# Designing a nanobody against a Dependentiae DUF5659 protein

The starting design is a nanobody whose three binding loops, CDR1, CDR2 and CDR3, rest against a DUF5659 domain-containing protein from unclassified Candidatus Dependentiae.

Target: MQCQYYQAIVDVPHTWFVCGILRNEDNLVFERTLETDPRILEFFVTAEQEAEFLDLMHYFISCGYLESLQKMENRLCC

Starting binder: QVQLVESGGGLVQPGRSLRLSCAASGYTSSILAMAWYRQAPGKQRELVASILSSGRTYYADSVKGRFTISRDNGKNTVYLQMNSLKPEDTAVYYCNVDFSNYWGQGTQVTVSS

Structure prediction before any mutation:
Amino acid sequence: MQCQYYQAIVDVPHTWFVCGILRNEDNLVFERTLETDPRILEFFVTAEQEAEFLDLMHYFISCGYLESLQKMENRLCC
Amino acid sequence: QVQLVESGGGLVQPGRSLRLSCAASGYTSSILAMAWYRQAPGKQRELVASILSSGRTYYADSVKGRFTISRDNGKNTVYLQMNSLKPEDTAVYYCNVDFSNYWGQGTQVTVSS
């Protein structure tokens, strides 16, 4: 399985909403808070769903719920 | 390797227009997103506009209605049409591919009377 990896800073009061929306999508993404900084969300998404994931990330950014979205090298082997 | 070359910046008066271009080279796979960021002196770099391979666009509230992002997928080139420029738009503008942490030199846009 190929996993693409992203990080973003979440507006902490809206973490519950962001995660709730993501979990309501049919296996779109696996997200979790970064252990060393809970304001940072990590996202793991398949290449096949990456475009749909980015559409949703643009929505969250436009609402002010996320910022600093960054695609990164996957630091976990998958 | 990826190379990003921004161009089209300059010094213009308020109310005028500029068109920025960015050519991305060194890519071996499809580019999913292209974006423009800007950084004013003493401020953090901020997302200005982005465009996905689907054609979906995003604009920061401060530029919505004035700036238009577009891309030429055949050339891996992204453009930013900046109309009705304001002094607050003064910054170095950077293009970005796939929201990566790789940045080119940028192009200076200065809006001043």
């Amino acid at each position: 399985m190929q996993c693409q990896y992203y990080q973003a800073i979440v507006d902490v009061p809206h973490t519950w909403f962001v995660c709730g929306i993501l979990r309501n999508e049919d296996n779109l993404v696996f997200e979790r808070t970064l252990e060393t900084d809970p304001r940072i969300l990590e996202f793991f998404v398949t290449a096949e769903q990456e475009a749909e994931f980015l559409d949703l990330m643009h929505y969250f950014i436009s609402c002010g719920y996320l910022e600093s979205l960054q695609k990164m090298e996957n630091r976990l082997c998958c | 390797q990826v190379q990003l070359v921004e161009s089209g910046g300059g010094l213009v008066q308020p109310g005028r227009s500029l068109r920025l271009s960015c050519a991305a080279s060194g890519y071996t796979s499809s580019i999913l997103a292209m974006a423009w960021y800007r950084q004013a002196p003493g401020k953090q770099r901020e997302l200005v506009a982005s465009i996905l391979s689907s054609g979906r666009t995003y604009y920061a509230d401060s530029v919505k209605g004035r700036f238009t992002i577009s891309r030429d997928n055949g050339k891996n080139t992204v453009y930013l049409q900046m109309n009705s420029l304001k002094p607050e738009d003064t910054a170095v503008y950077y293009c970005n591919v796939d929201f990566s942490n790789y940045w080119g030199q940028g192009t200076q846009v200065t809006v001043s009377s």

Residues are numbered sequentially along each chain, not by an antibody scheme. CDR1 and CDR2 meet a helical stretch of the target, from Glu50 to Ser62. CDR3 reaches the target's loop at Leu69 to Lys71.

All structures and outcomes here are computed, not measured, with each effect reflecting how a structure prediction model rates the interface. Each design is made from, and compared with, the best so far, called the reference.

## CDR2 along the helix

Q: What is the effect of alanine in place of Ser50, in CDR2?

A: The calculation disfavors it. Ser50 hydrogen-bonds to target His58, and alanine lacks the necessary hydroxyl. That loss is a plausible cause, although the model cannot place this variant reliably.

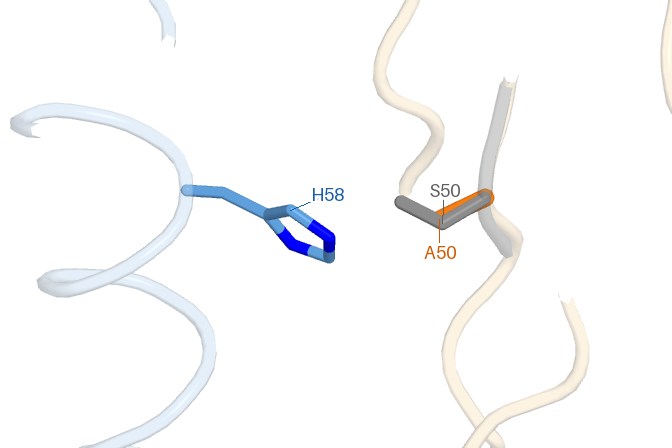
Alanine (orange) in place of Ser50 (gray) is overlaid on the reference pose beside target His58 (blue). Throughout, dashed lines are the polar contacts of just the one model drawn; the discussion ignores those that don't recur across predictions.

Q: How does a design fare with lysine in place of Ser54 and arginine in place of Tyr58 in CDR2, plus threonine in place of Asn101 in CDR3?

A: The modelled interface deteriorates, and its geometry becomes uncertain. In the reference, Tyr58 lies against target His58, Ile61 and Ser62, Asn101 meets target Gln70, and Ser54 grazes target Asp55. Charged arginine may suit the partly nonpolar patch poorly, but no mutation is isolated.

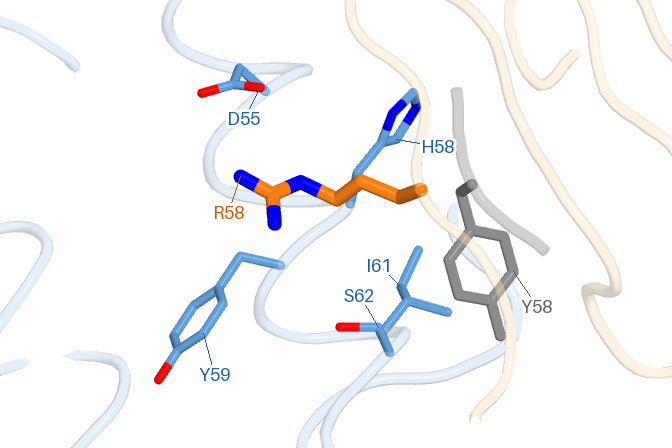
Arginine in place of Tyr58 appears with target Asp55, His58, Tyr59, Ile61 and Ser62.

Q: What about lysine in place of Ser50, asparagine in place of Arg56 and, in CDR3, histidine in place of Ser100?

A: The combination is computed to be unfavorable, with no dependable pose. It removes both the hydroxyl that bonds to target His58 and the arginine that forms a salt bridge with target Asp55. Either loss could matter, as could extra bulk where Ser100 skims target Gln70 and Lys71.

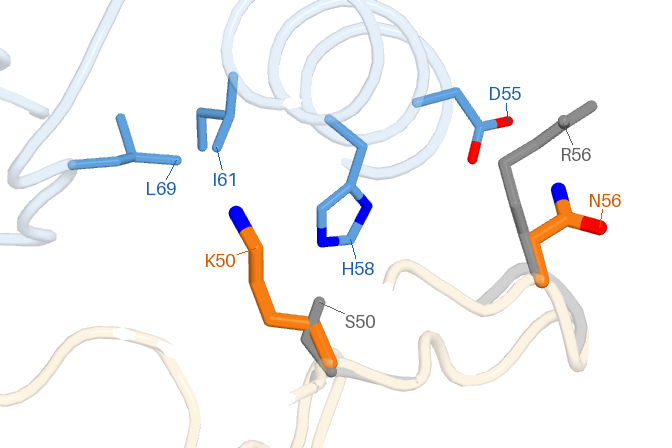
Lysine in place of Ser50 and asparagine in place of Arg56 are overlaid on the reference pose with target Asp55, His58, Ile61 and Leu69.

Q: What happens with valine in place of Leu52, in CDR2?

A: The modelled interface rates about the same, so the reference stays. Leucine touches target Leu54, Asp55 and His58, while the shorter valine reaches only His58. A new hydrogen bond from binder Ser54 to target Asp55 may offset the lost packing.

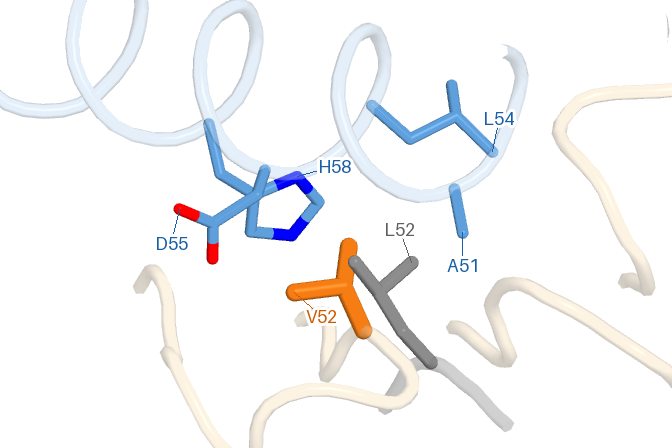
Valine in place of Leu52 is shown with target Ala51, Leu54, Asp55 and His58.

## CDR3 and its neighbouring loops

Q: How does glutamate in place of Asp98, in CDR3, compare?

A: It is computed to be roughly neutral and is not kept. Aspartate only brushes target Lys71. The longer glutamate forms a salt bridge with it but also approaches the target's negative Glu50, so attraction and repulsion may cancel. Binder Ser54 again gains its bond to target Asp55.

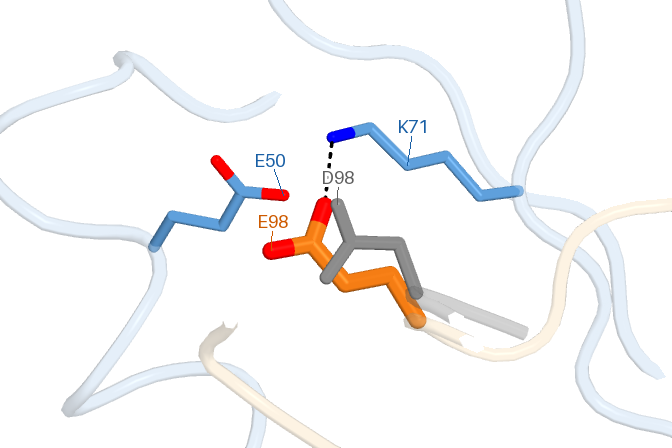
Glutamate in place of Asp98 appears with target Glu50 and Lys71.

Q: What follows from asparagine in place of Leu32 in CDR1, with leucine in place of both Tyr58 and Asp98?

A: This design is disfavored by the calculation. The mutations alter side chains facing target Glu50, the patch around target Ile61, and target Lys71, respectively. Without a trustworthy pose, the contacts cannot say which matters.

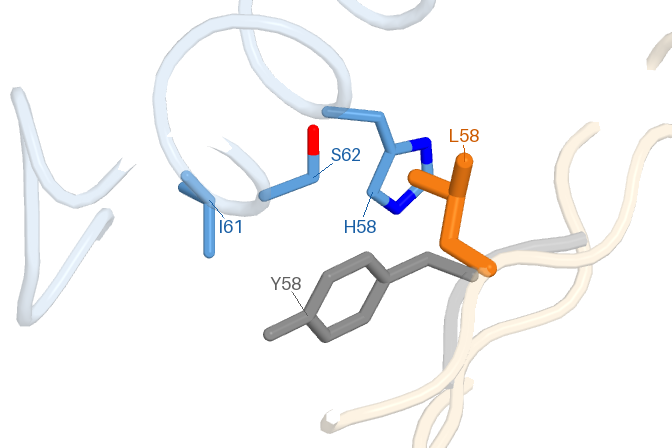
Leucine in place of Tyr58 is overlaid on the reference pose with target His58, Ile61 and Ser62.

Q: And lysine in place of Leu32, threonine in place of Ser54 and leucine in place of Phe99?

A: The modelled interface deteriorates, leaving the binder's placement in doubt. In the reference, Phe99 nestles against target Leu54 and Leu69, and its backbone hydrogen-bonds to that of target Lys71. Leucine may fill this hydrophobic site less well than a ring, though the other mutations could contribute.

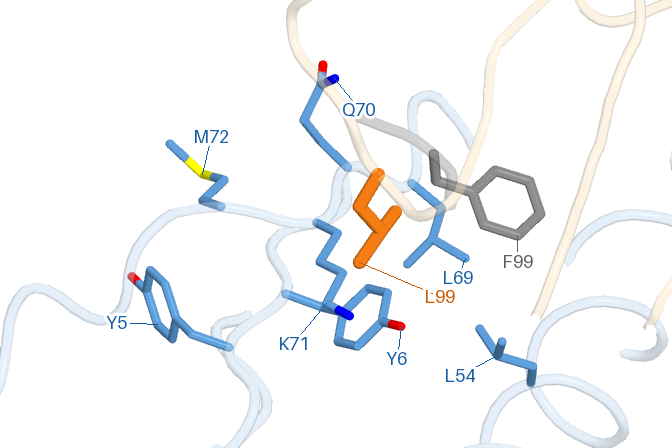
Leucine in place of Phe99 is overlaid on the reference pose with target Tyr5, Tyr6, Leu54, Leu69, Gln70, Lys71 and Met72.

Q: What does isoleucine in place of Asp98 do?

A: It is computed to be unfavorable, and no reliable pose emerges. Since glutamate is tolerated and the design with leucine here is disfavored, this position may prefer an acidic side chain near the target's positive Lys71.

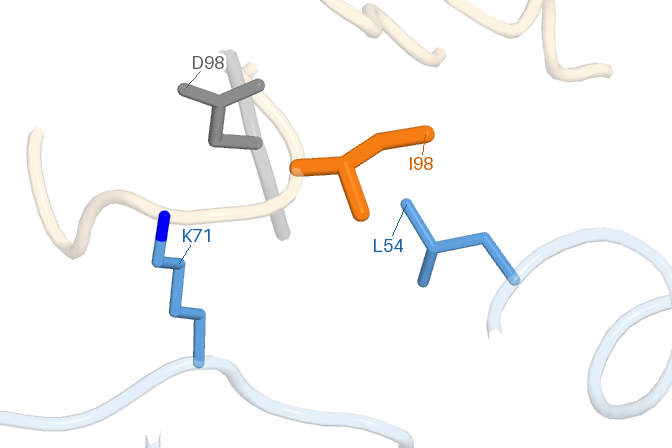
Isoleucine in place of Asp98 is overlaid on the reference pose with target Leu54 and Lys71.

## Across the helix and loop

Q: What comes of glutamine in place of Leu52, histidine in place of Ser54 and threonine in place of Asn101?

A: The calculation disfavors the set and cannot settle on a pose. Polar glutamine may be a poorer partner than leucine for target Leu54. Its effect cannot be separated from the bulkier histidine near target Asp55 or the change beside target Gln70.

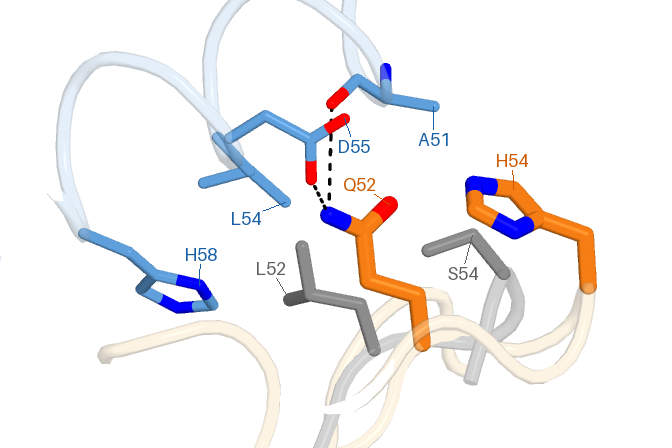
Glutamine in place of Leu52 and histidine in place of Ser54 appear with target Ala51, Leu54, Asp55 and His58.

Q: What about asparagine in place of Leu32, leucine in place of Tyr58 and threonine in place of Ser100?

A: The modelled interface improves greatly, and this design becomes the reference. Where Leu32 simply rests against target Glu50, asparagine's amide adds a hydrogen bond, and the residue also touches target Leu54. Leu58 keeps tyrosine's contacts with target His58, Ile61 and Ser62. Thr100, a methyl group larger than serine, now packs against target Lys71, and binder Ser54 bonds to target Asp55.

No single mutation earns the credit. The same Asn32 and Leu58 occur in the disfavored design carrying Leu98 and Ser100, which suggests that keeping Asp98, gaining Thr100, or both, matters.

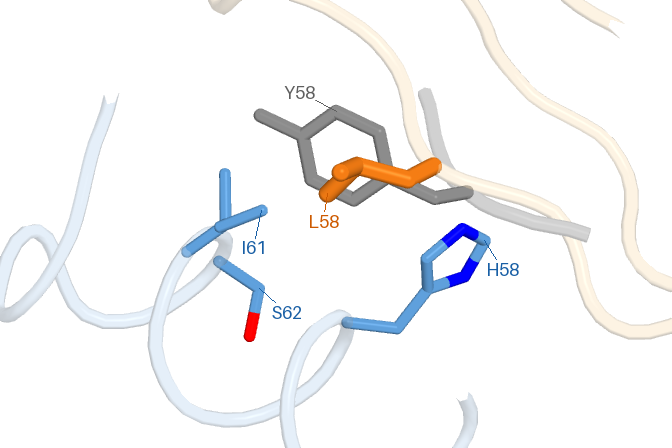
Leucine in place of Tyr58 is shown with target His58, Ile61 and Ser62.

Q: How does the binder fare with tyrosine in place of Ser50, glutamine in place of Leu52 and histidine in place of Asn101?

A: It is strongly disfavored by the calculation, with no credible placement. A large ring may not fit where Ser50 bonds to target His58, and glutamine again replaces a hydrophobic contact with the helix. Neither explanation is tested alone.

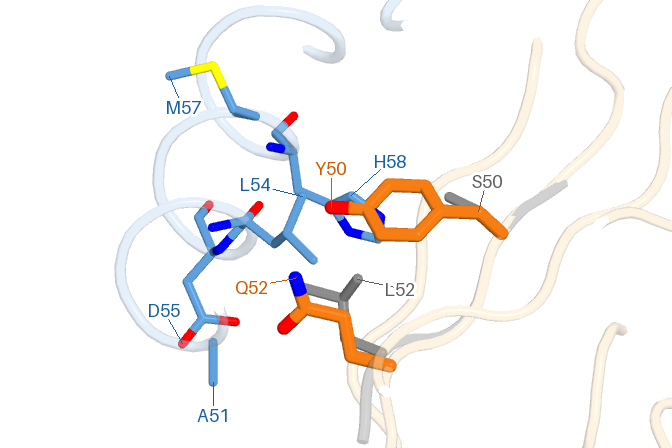
Glutamine in place of Leu52 and tyrosine in place of Ser50 are overlaid on the reference pose with target Ala51, Leu54, Asp55, Met57 and His58.

## Around the target's His58

Q: What is the effect of serine in place of Arg56, in CDR2?

A: The mutation is favored by the calculation and joins the reference. The salt bridge and packing with target Asp55 give way to a hydrogen bond with target His58. A short polar side chain may be easier to hold in place than flexible arginine, and target Asp55 still has binder Ser54 as a partner.

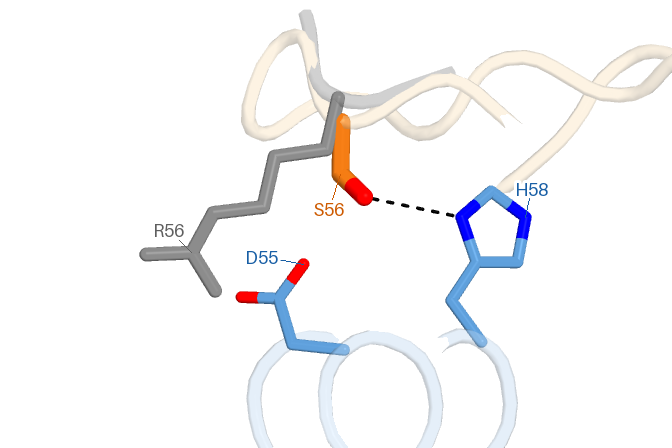
Serine in place of Arg56 appears with target Asp55 and His58.

Q: What is the effect of serine in place of Leu58?

A: The modelled interface deteriorates sharply. Serine still touches target His58 but no longer reaches Ile61 or Ser62, suggesting a need for nonpolar bulk. Elsewhere, binder Asn32 loses its packing against target Glu50, as does Thr100 against target Lys71, although Phe99 gains contact with target Gln70.

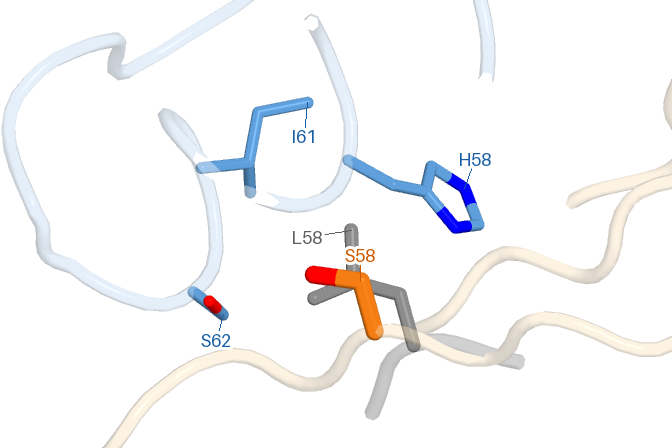
Serine in place of Leu58 is shown with target His58, Ile61 and Ser62.

Q: What happens with lysine in place of Ser50, phenylalanine in place of Leu58 and proline in place of Phe99?

A: The design is computed to be highly unfavorable, and its pose is unreliable. Proline removes the ring lying against target Leu54 and Leu69, and may disturb the backbone bond to target Lys71. Lysine may crowd target His58. Phenylalanine resembles the original Tyr58, but its own effect is unknown.

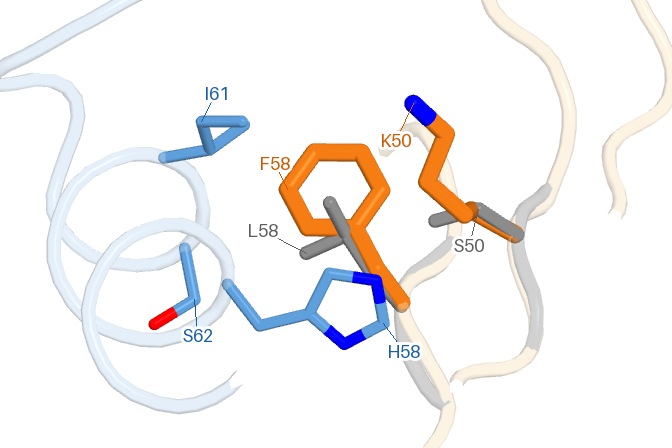
Phenylalanine in place of Leu58 and lysine in place of Ser50 are overlaid on the reference pose with target His58, Ile61 and Ser62.

## Near the target's Ala51 and Leu54

Q: What does isoleucine in place of Ser53, in CDR2, do?

A: The calculation is essentially indifferent, and the reference keeps serine. Both side chains only graze target Ala51, so the added hydrophobic bulk apparently finds little to cover.

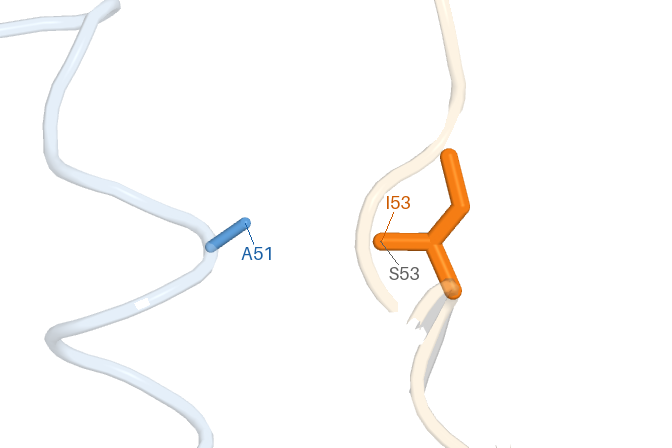
Isoleucine in place of Ser53 appears with target Ala51.

Q: What follows from histidine in place of Leu52, glutamine in place of Thr57 and valine in place of Phe99?

A: The modelled interface deteriorates greatly, with no convincing pose. Binder Leu52 and Phe99 both cover target Leu54, whereas Thr57 hardly reaches target His58. Lost hydrophobic packing is a reasonable inference, though the mutations are not separated.

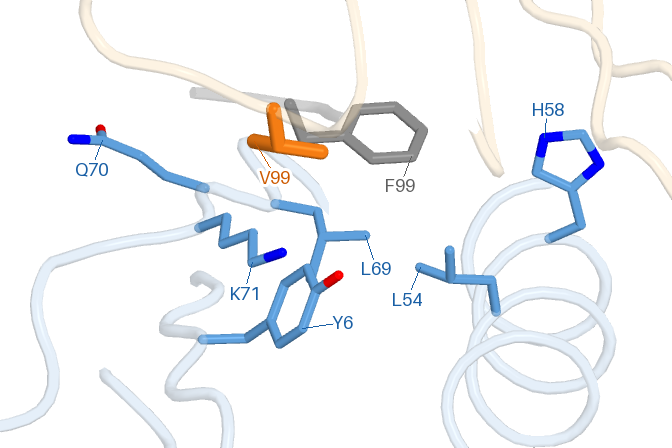
Valine in place of Phe99 is overlaid on the reference pose with target Tyr6, Leu54, His58, Leu69, Gln70 and Lys71.

## The whole interface

The best design has asparagine in place of Leu32, serine in place of Arg56, leucine in place of Tyr58 and threonine in place of Ser100. The calculation strongly favors it over the start, and its interface is predicted with moderate confidence.

Final binder: QVQLVESGGGLVQPGRSLRLSCAASGYTSSINAMAWYRQAPGKQRELVASILSSGSTLYADSVKGRFTISRDNGKNTVYLQMNSLKPEDTAVYYCNVDFTNYWGQGTQVTVSS

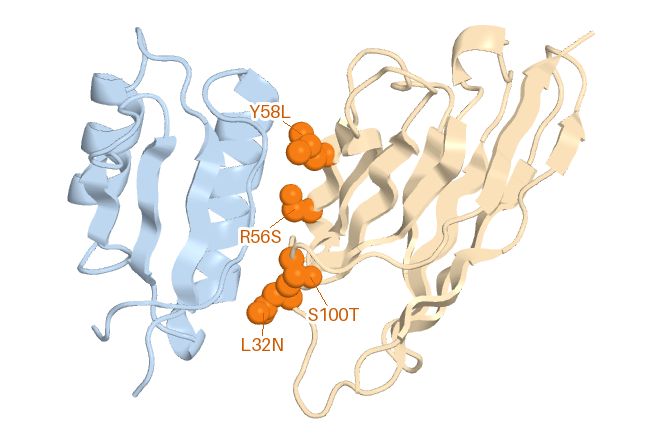
The final complex shows the target in pale blue and the binder in pale orange, with side chains that differ from the start as orange spheres.

The predictions favor hydrophobic packing accompanied by short polar side chains. Binder Leu52 and Leu58 cover the target helix, though valine is tolerated at 52. Phe99 spans target Leu54 and Leu69 while bonding to the backbone of Lys71. Among the polar residues, Asn32 hydrogen-bonds to target Glu50, Ser54 to target Asp55, and Ser50 and Ser56 to target His58. Near target Lys71, the favored design has Thr100 and an acidic residue at binder position 98.

Single mutations of the binder argue against removing the hydroxyl at 50, shrinking 58 to serine, restoring arginine at 56 or putting isoleucine at 98. Large residues at 50, polar ones at 52 and replacements for Phe99 also look worth avoiding, although those predictions come only from combined mutations.